# Substitutions in a nanobody against a GreA/GreB domain protein

The target is a transcription elongation factor GreA/GreB C-terminal domain-containing protein from Cytophagales.

Target sequence: MNIAELNTSLVSIIEKKAELSKLSYNDERYDEVEEELHDLEDDFNETYGDYLEEVLEEVHERICPDSDVLLPTAYLPSNLLGNTGGETFKGEGVWVDTDEYPNKESRLVLVPNPTRLILSVGNTIKKEVWKAE

Starting nanobody: ELQLVESGGGLVQAGGSLTVSCAASGFTLSDYVTGWSRQAPGKERELVAAILLSGSLEYADTVKGRFTISRDNAKNTLYLQMNSLKPEDTAMYYCAAQGWGVDEETGYDYNYWGQGTQVTVSG

The two are predicted to dock like this:
Amino acid sequence: MNIAELNTSLVSIIEKKAELSKLSYNDERYDEVEEELHDLEDDFNETYGDYLEEVLEEVHERICPDSDVLLPTAYLPSNLLGNTGGETFKGEGVWVDTDEYPNKESRLVLVPNPTRLILSVGNTIKKEVWKAE
Amino acid sequence: ELQLVESGGGLVQAGGSLTVSCAASGFTLSDYVTGWSRQAPGKERELVAAILLSGSLEYADTVKGRFTISRDNAKNTLYLQMNSLKPEDTAMYYCAAQGWGVDEETGYDYNYWGQGTQVTVSG
């Protein structure tokens, strides 16, 4: 597994997601950017999907065993230098139920530099729960 | 400790040019999404320009063709060259960096902001 290439691929997808989010549905480039994003996501899942699925299964078993594991790309953020702060990051990543914080809204987010999973609890507590080695 | 310090703001006549800069210490700018935001009195802060992790550049529509963002990695400094300035460009200009870190007390450390540098464009 090439961790540097994994991280670079993550960055590419995140930036393409951010590019698409700035385009209106009627922009002439929308379909092209959307297709580029889907191609990046497909290639990412084909190349790194088995590895990351095993990681996500282990993290879910430890932290949120009752929450379903999704495709790795579902965990990615899409907002870069957002203008609304906390509201901008609400809903990013995958919602999970944790045993440790049963009355709080929790999310798992897969982020680059370095490639890792962050557990975000109620937008006030954030823990690194896995890091690519 | 992580710091962003802006400088180079001032008073300039409409049509003029000005460069503002932002020196970073405690971290390497190229590892972050970096950029400039501005806030005029009574208005919301708006993103002006950014350099993405890939090196790609983004600009607000209102400044495209007039402003240029750049970064000097050797000096760990971010720049905004502003040309053809208009009175509506008058604002406090803030340097920003976005990362995905964690802090045991406050959690996710998303954004670092400087204190700002004032740019005033007189007509």

All structures and outcomes are computed rather than measured, with each change judged from its predicted interface.

## Step 1: p.Glu58Tyr and p.Gly101Glu

The binder's Glu58, in CDR2, grazes target Lys22, while Gly101, in CDR3, grazes target Arg116. Predicted binding becomes far weaker, so the starting design remains the baseline. No reliable pose emerges. Although glutamate could complement arginine's charge, the loop may need glycine's flexibility.

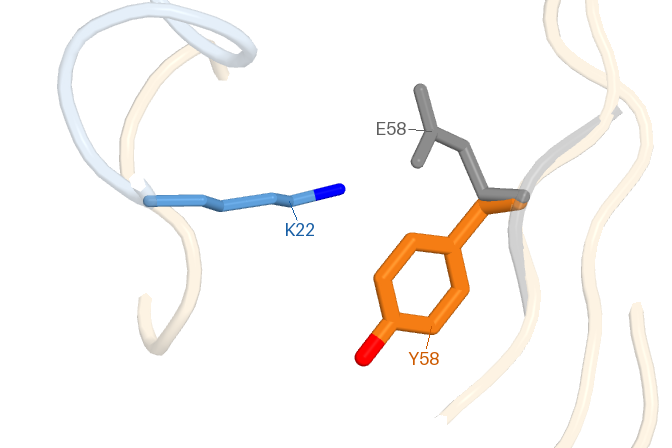
Binder p.Glu58Tyr near target Lys22, with the old side chain gray, the new one orange and the target blue. In every panel, a dashed line is a polar contact in that particular model; the text goes by what most predictions agree on, which may be fewer bonds.

## Step 2: p.Glu58Tyr and p.Gln98His

The same tyrosine now accompanies a change at CDR3's Gln98, which rests against target Leu80 and Leu81 and hydrogen-bonds to the backbone of Asn79 and Leu81. The predicted effect is positive, and both substitutions enter the baseline.

Tyr58 lies against target Lys22 and Leu81, and His98 against Asn83 and Thr84. The pose shifts: binder Val33 reaches target Thr84 and binder Leu47 reaches Gly85, while binder Tyr110 leaves Phe89. The rings plausibly offer broader packing surfaces, though neither can be credited alone.

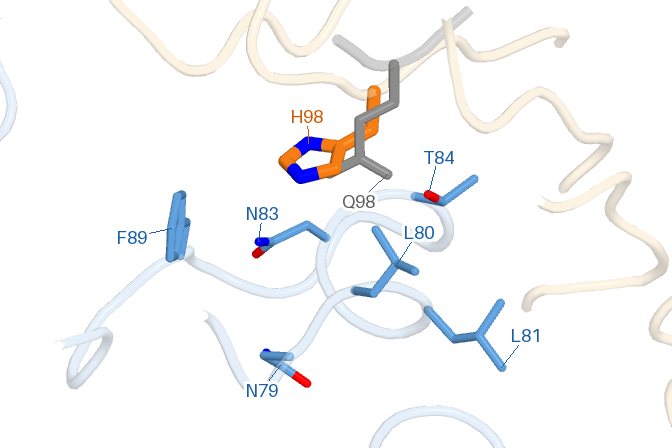
Binder p.Gln98His among target Asn79, Leu80, Leu81, Asn83 and Thr84.

## Step 3: p.Tyr110Ser and p.Asn111Asp

In CDR3, Tyr110 now lacks a steady partner, and Asn111 hydrogen-bonds to the backbone of target Asn83. Predicted binding is weaker, and the pair is dropped.

Ser110 is also unengaged, and Asp111 only brushes Asn83. Binder Val33 loses target Thr84, while binder Leu47 and Trp113 lose Gly85. Aspartate lacks asparagine's side-chain hydrogen-bond donor, which may loosen this patch.

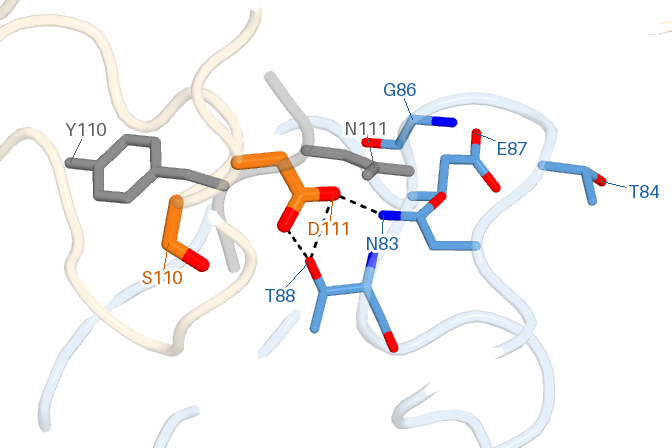
Binder p.Tyr110Ser and p.Asn111Asp with target Asn83, Thr84 and Gly86.

## Step 4: p.Leu53Asn and p.Tyr108Leu

CDR2's Leu53 touches target Val11 and makes a backbone hydrogen bond to Glu15; CDR3's Tyr108 sits against target Ile118 and Lys126. The predicted effect is strongly negative, so the baseline stands. The variant cannot be placed confidently, perhaps because both changes reduce nonpolar surface.

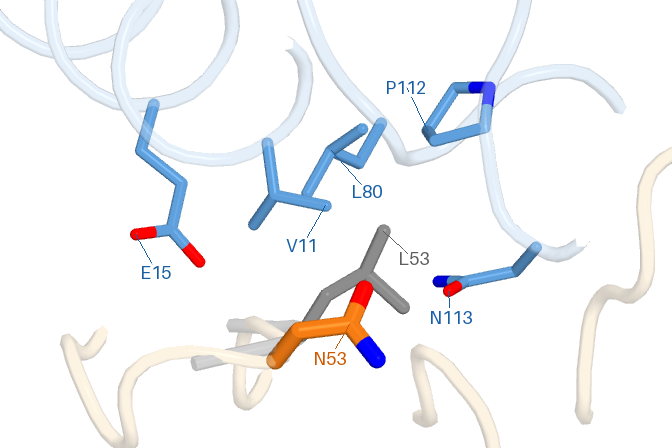
Binder p.Leu53Asn with target Val11 and Glu15.

## Step 5: p.Ser56Thr and p.Tyr108Glu

Ser56, in CDR2, scarcely reaches target Glu15, whereas binder Tyr108 leans on Ile118 and Lys126. Replacing them makes predicted binding much weaker, and neither change is kept. The pose is uncertain, but a carboxylate probably suits the hydrophobic Ile118 poorly.

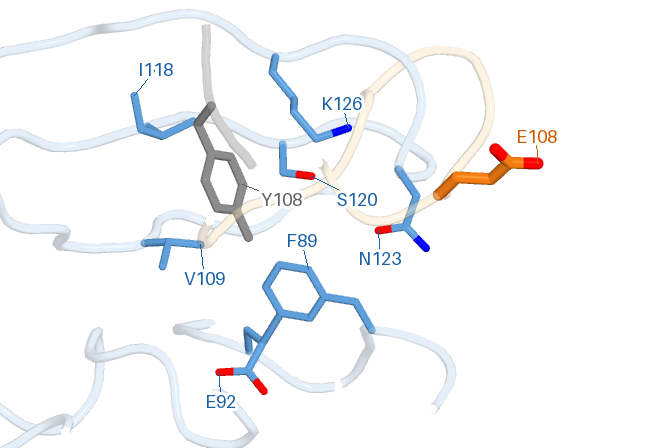
Binder p.Tyr108Glu with target Glu92, Ile118 and Lys126.

## Step 6: p.Tyr58Glu and p.Trp100Ile

Binder Tyr58 contacts target Lys22 and Leu81. CDR3's Trp100 nestles among target Pro77, Leu80, Val111 and Pro112, its backbone hydrogen-bonded to Arg116. Predicted binding weakens sharply, so both aromatics stay.

No dependable complex results. Isoleucine is likely too small to cover tryptophan's hydrophobic patch, and losing the tyrosine ring may add to the cost.

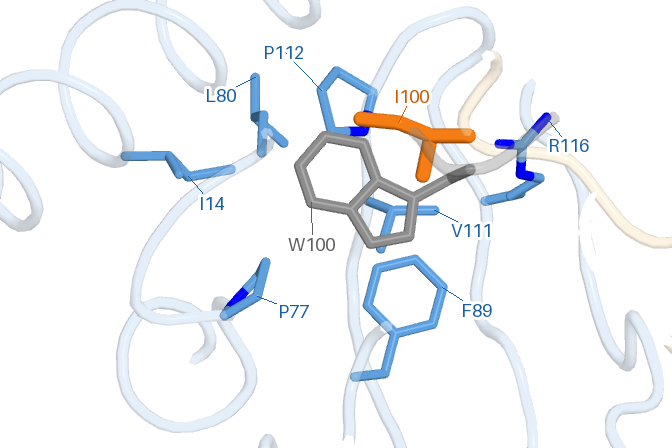
Binder p.Trp100Ile among target Pro77, Leu80, Val111 and Pro112.

## Step 7: p.Ser54Asp and p.Asp109Gly

CDR2's Ser54 hydrogen-bonds to target Glu15 through both backbone and side chain, and CDR3's Asp109 touches target Lys126. The pair has a large negative predicted effect and is discarded. With no trustworthy pose, repulsion between Asp54 and Glu15 is a plausible but unconfirmed cause.

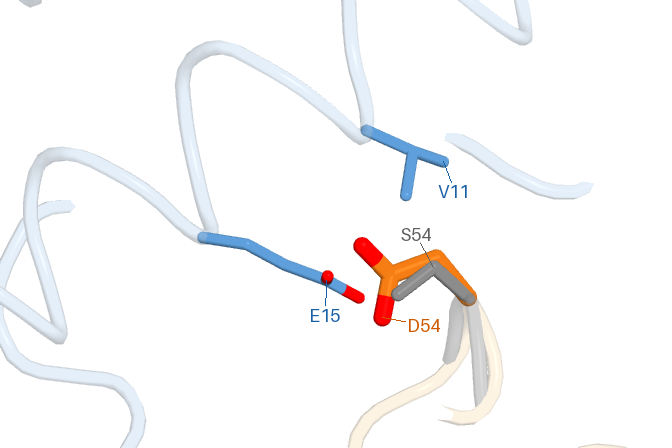
Binder p.Ser54Asp near target Val11 and Glu15.

## Step 8: p.Ser54Asp and p.Tyr108His

Aspartate again replaces the serine bonded to target Glu15, while histidine replaces the tyrosine on target Ile118 and Lys126. Predicted binding is far weaker, leaving the baseline unchanged. The new contacts are unresolved; a smaller, more polar ring could compound the suspected repulsion.

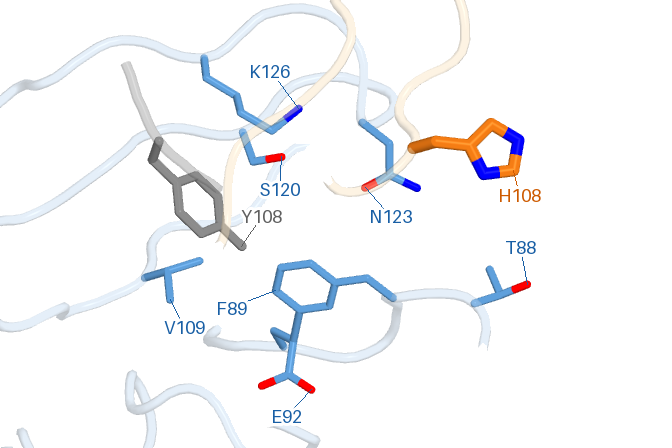
Binder p.Tyr108His with target Phe89, Glu92 and Lys126.

## Step 9: p.His98Phe and p.Tyr108Glu

Binder His98 meets target Asn83 and Thr84, and binder Tyr108 meets Ile118 and Lys126. A strongly negative predicted effect rules this pair out, and no convincing pose appears. Phenylalanine lacks histidine's polar nitrogens, but Glu108, shared with step 5, could account for the loss by itself.

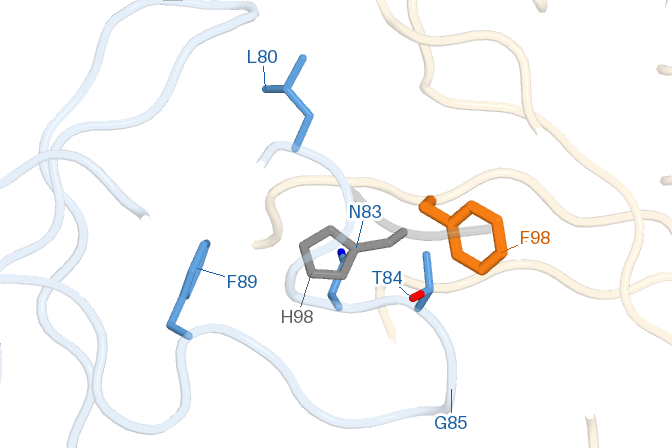
Binder p.His98Phe beside target Leu80, Asn83 and Thr84.

## Step 10: p.Ser54Arg and p.Asp109Tyr

Bulkier residues replace binder Ser54, bonded to target Glu15, and binder Asp109, next to Lys126. Predicted binding is much weaker, so the baseline holds. The binder finds no clear placement. Arginine complements Glu15 in charge, yet may be too long for serine's site.

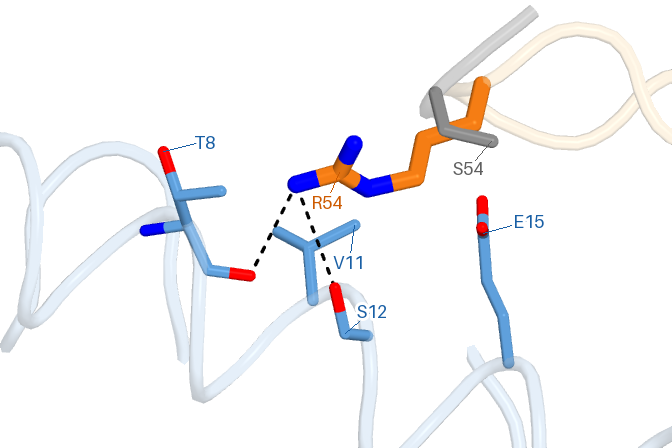
Binder p.Ser54Arg with target Val11, Ser12 and Glu15.

## Step 11: p.Val33Pro and p.Ser54Thr

CDR1's Val33 rests on target Leu80 and Thr84, while binder Ser54 holds Glu15. The predicted effect is heavily negative, and both substitutions are set aside. The pose is unreliable. Threonine keeps a hydroxyl, but its methyl group may crowd the site, or proline may distort CDR1.

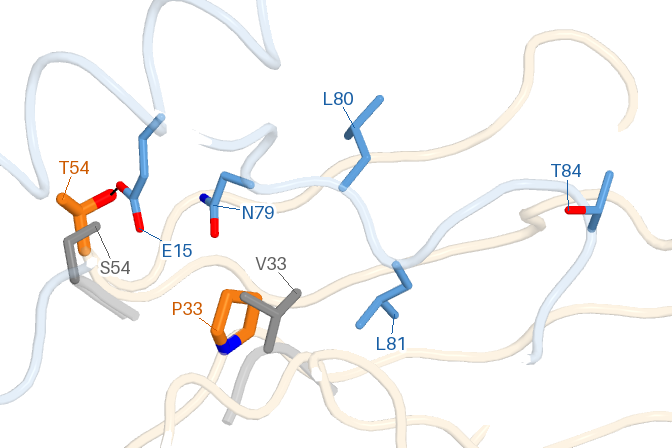
Binder p.Val33Pro and p.Ser54Thr with target Glu15, Leu80 and Thr84.

## Step 12: p.Gly101Gln and p.Thr106Trp

In the baseline's CDR3, Gly101 makes a backbone hydrogen bond to target Arg116, and Thr106 has no lasting target contact. Predicted binding is far weaker, and neither change survives. No pose is well supported. As in step 1, a side chain at position 101 may disturb the loop.

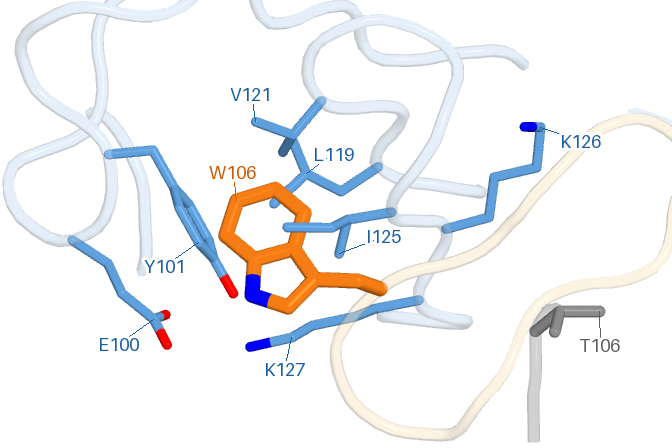
Binder p.Thr106Trp with target Ile125, Lys126 and Lys127.

## Step 13: p.Gly101Glu and p.Thr106Glu

Glutamate replaces both the glycine bonded to target Arg116 and the binder's unengaged threonine. The predicted effect is strongly negative, and the baseline is retained. Contacts cannot be assigned, but three losses with different companion substitutions cast suspicion on removing Gly101.

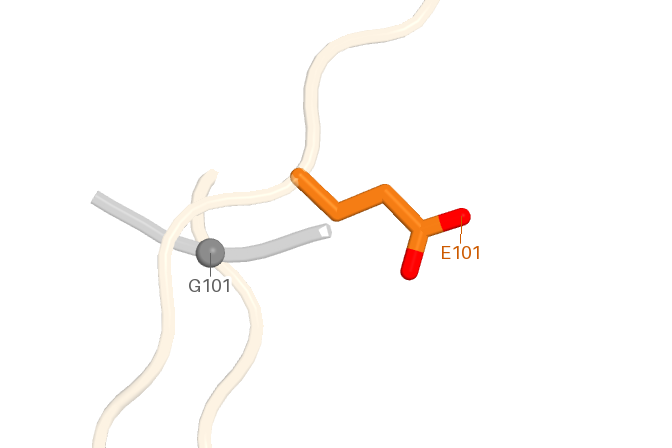
Binder p.Gly101Glu, with no target residue close enough to draw.

## Step 14: p.Ser54Gly and p.Tyr108Met

These substitutions remove the binder hydroxyl bonded to target Glu15 and the ring lying on target Ile118 and Lys126. Much weaker predicted binding excludes them. The pose is undetermined; glycine cannot supply the side-chain bond, and flexible methionine may imitate a flat ring poorly.

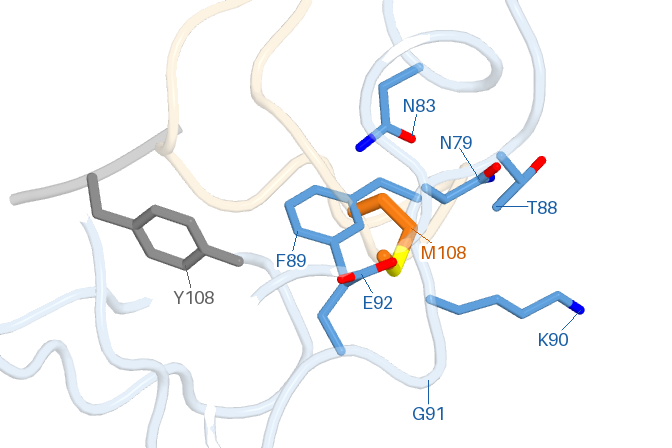
Binder p.Tyr108Met with target Thr88, Phe89 and Glu92.

## Step 15: p.Ser56Lys and p.Thr106Glu

Binder Ser56 only skims target Glu15, and binder Thr106 has no stable target partner. Predicted binding becomes far stronger, and both substitutions join the baseline.

Lys56 still only skims Glu15, and Glu106 remains unengaged, so contacts do not explain the gain. Longer-range electrostatic attraction is one possibility. Since Glu106 is acceptable here, replacing Gly101 is the likelier problem in step 13.

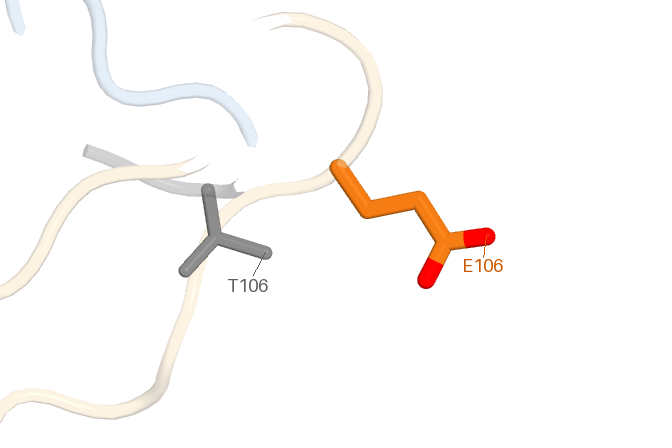
Binder p.Thr106Glu, with no target residue near enough to show.

## Step 16: p.His98Gln and p.Val102Tyr

In CDR3, His98 lies against target Asn83 and Thr84, and Val102 against target Lys126. The predicted effect is large and negative, so neither substitution is adopted.

Gln98 touches target Leu81 and hydrogen-bonds to its backbone, while Tyr102 merely brushes Arg116. In the shifted pose, binder Val33 trades Thr84 for Leu81, binder Leu47 loses Gly85, and binder Tyr58 loses Leu81. This partly reverses step 2, suggesting that histidine supports the baseline pose, though the bulky Tyr102 may also contribute.

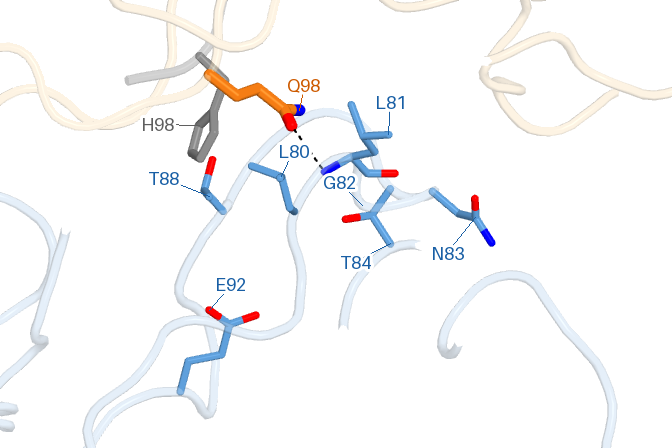
Binder p.His98Gln among target Leu81, Asn83 and Thr84.

## The resulting design

The best design comes from step 15 and carries p.Ser56Lys, p.Glu58Tyr, p.Gln98His and p.Thr106Glu. Its interface is modelled with confidence, and its predicted binding is far stronger than the starting nanobody's.

Final sequence: ELQLVESGGGLVQAGGSLTVSCAASGFTLSDYVTGWSRQAPGKERELVAAILLSGKLYYADTVKGRFTISRDNAKNTLYLQMNSLKPEDTAMYYCAAHGWGVDEEEGYDYNYWGQGTQVTVSG

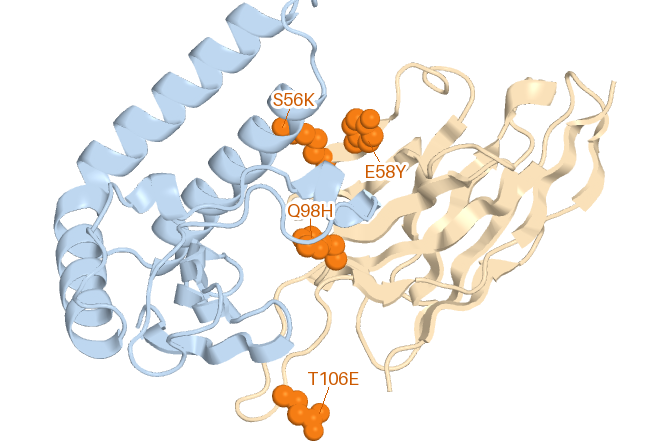
The whole final complex, with the target pale blue, the binder pale orange and the substituted side chains as orange spheres.

## What this target wants from a binder

The predictions favor a large aromatic, Trp100, over target Pro77, Leu80, Val111 and Pro112, where it also hydrogen-bonds to Glu92 and, through its backbone, Arg116. Next along the binder, they favor flexible Gly101 and compact Val102, the latter against target Lys126.

Along target Leu80 to Gly86, the preferred binder surface combines hydrophobic Val33, Leu47, Leu52 and Trp113 with the rings of Tyr58 and His98 and the amide of Asn111. Target Glu15 is best served by the binder's Leu53 and Ser54 backbones and serine's small hydroxyl. Binder Lys56 and Glu106 are favored together despite little direct contact.

The predictions discourage replacing binder Ser54, Gly101 or Tyr108, although Tyr108 is not among the final design's main contacts. They also argue against shrinking Trp100 or making position 111 acidic. Because every substitution comes paired with another, these preferences for individual positions remain inferences.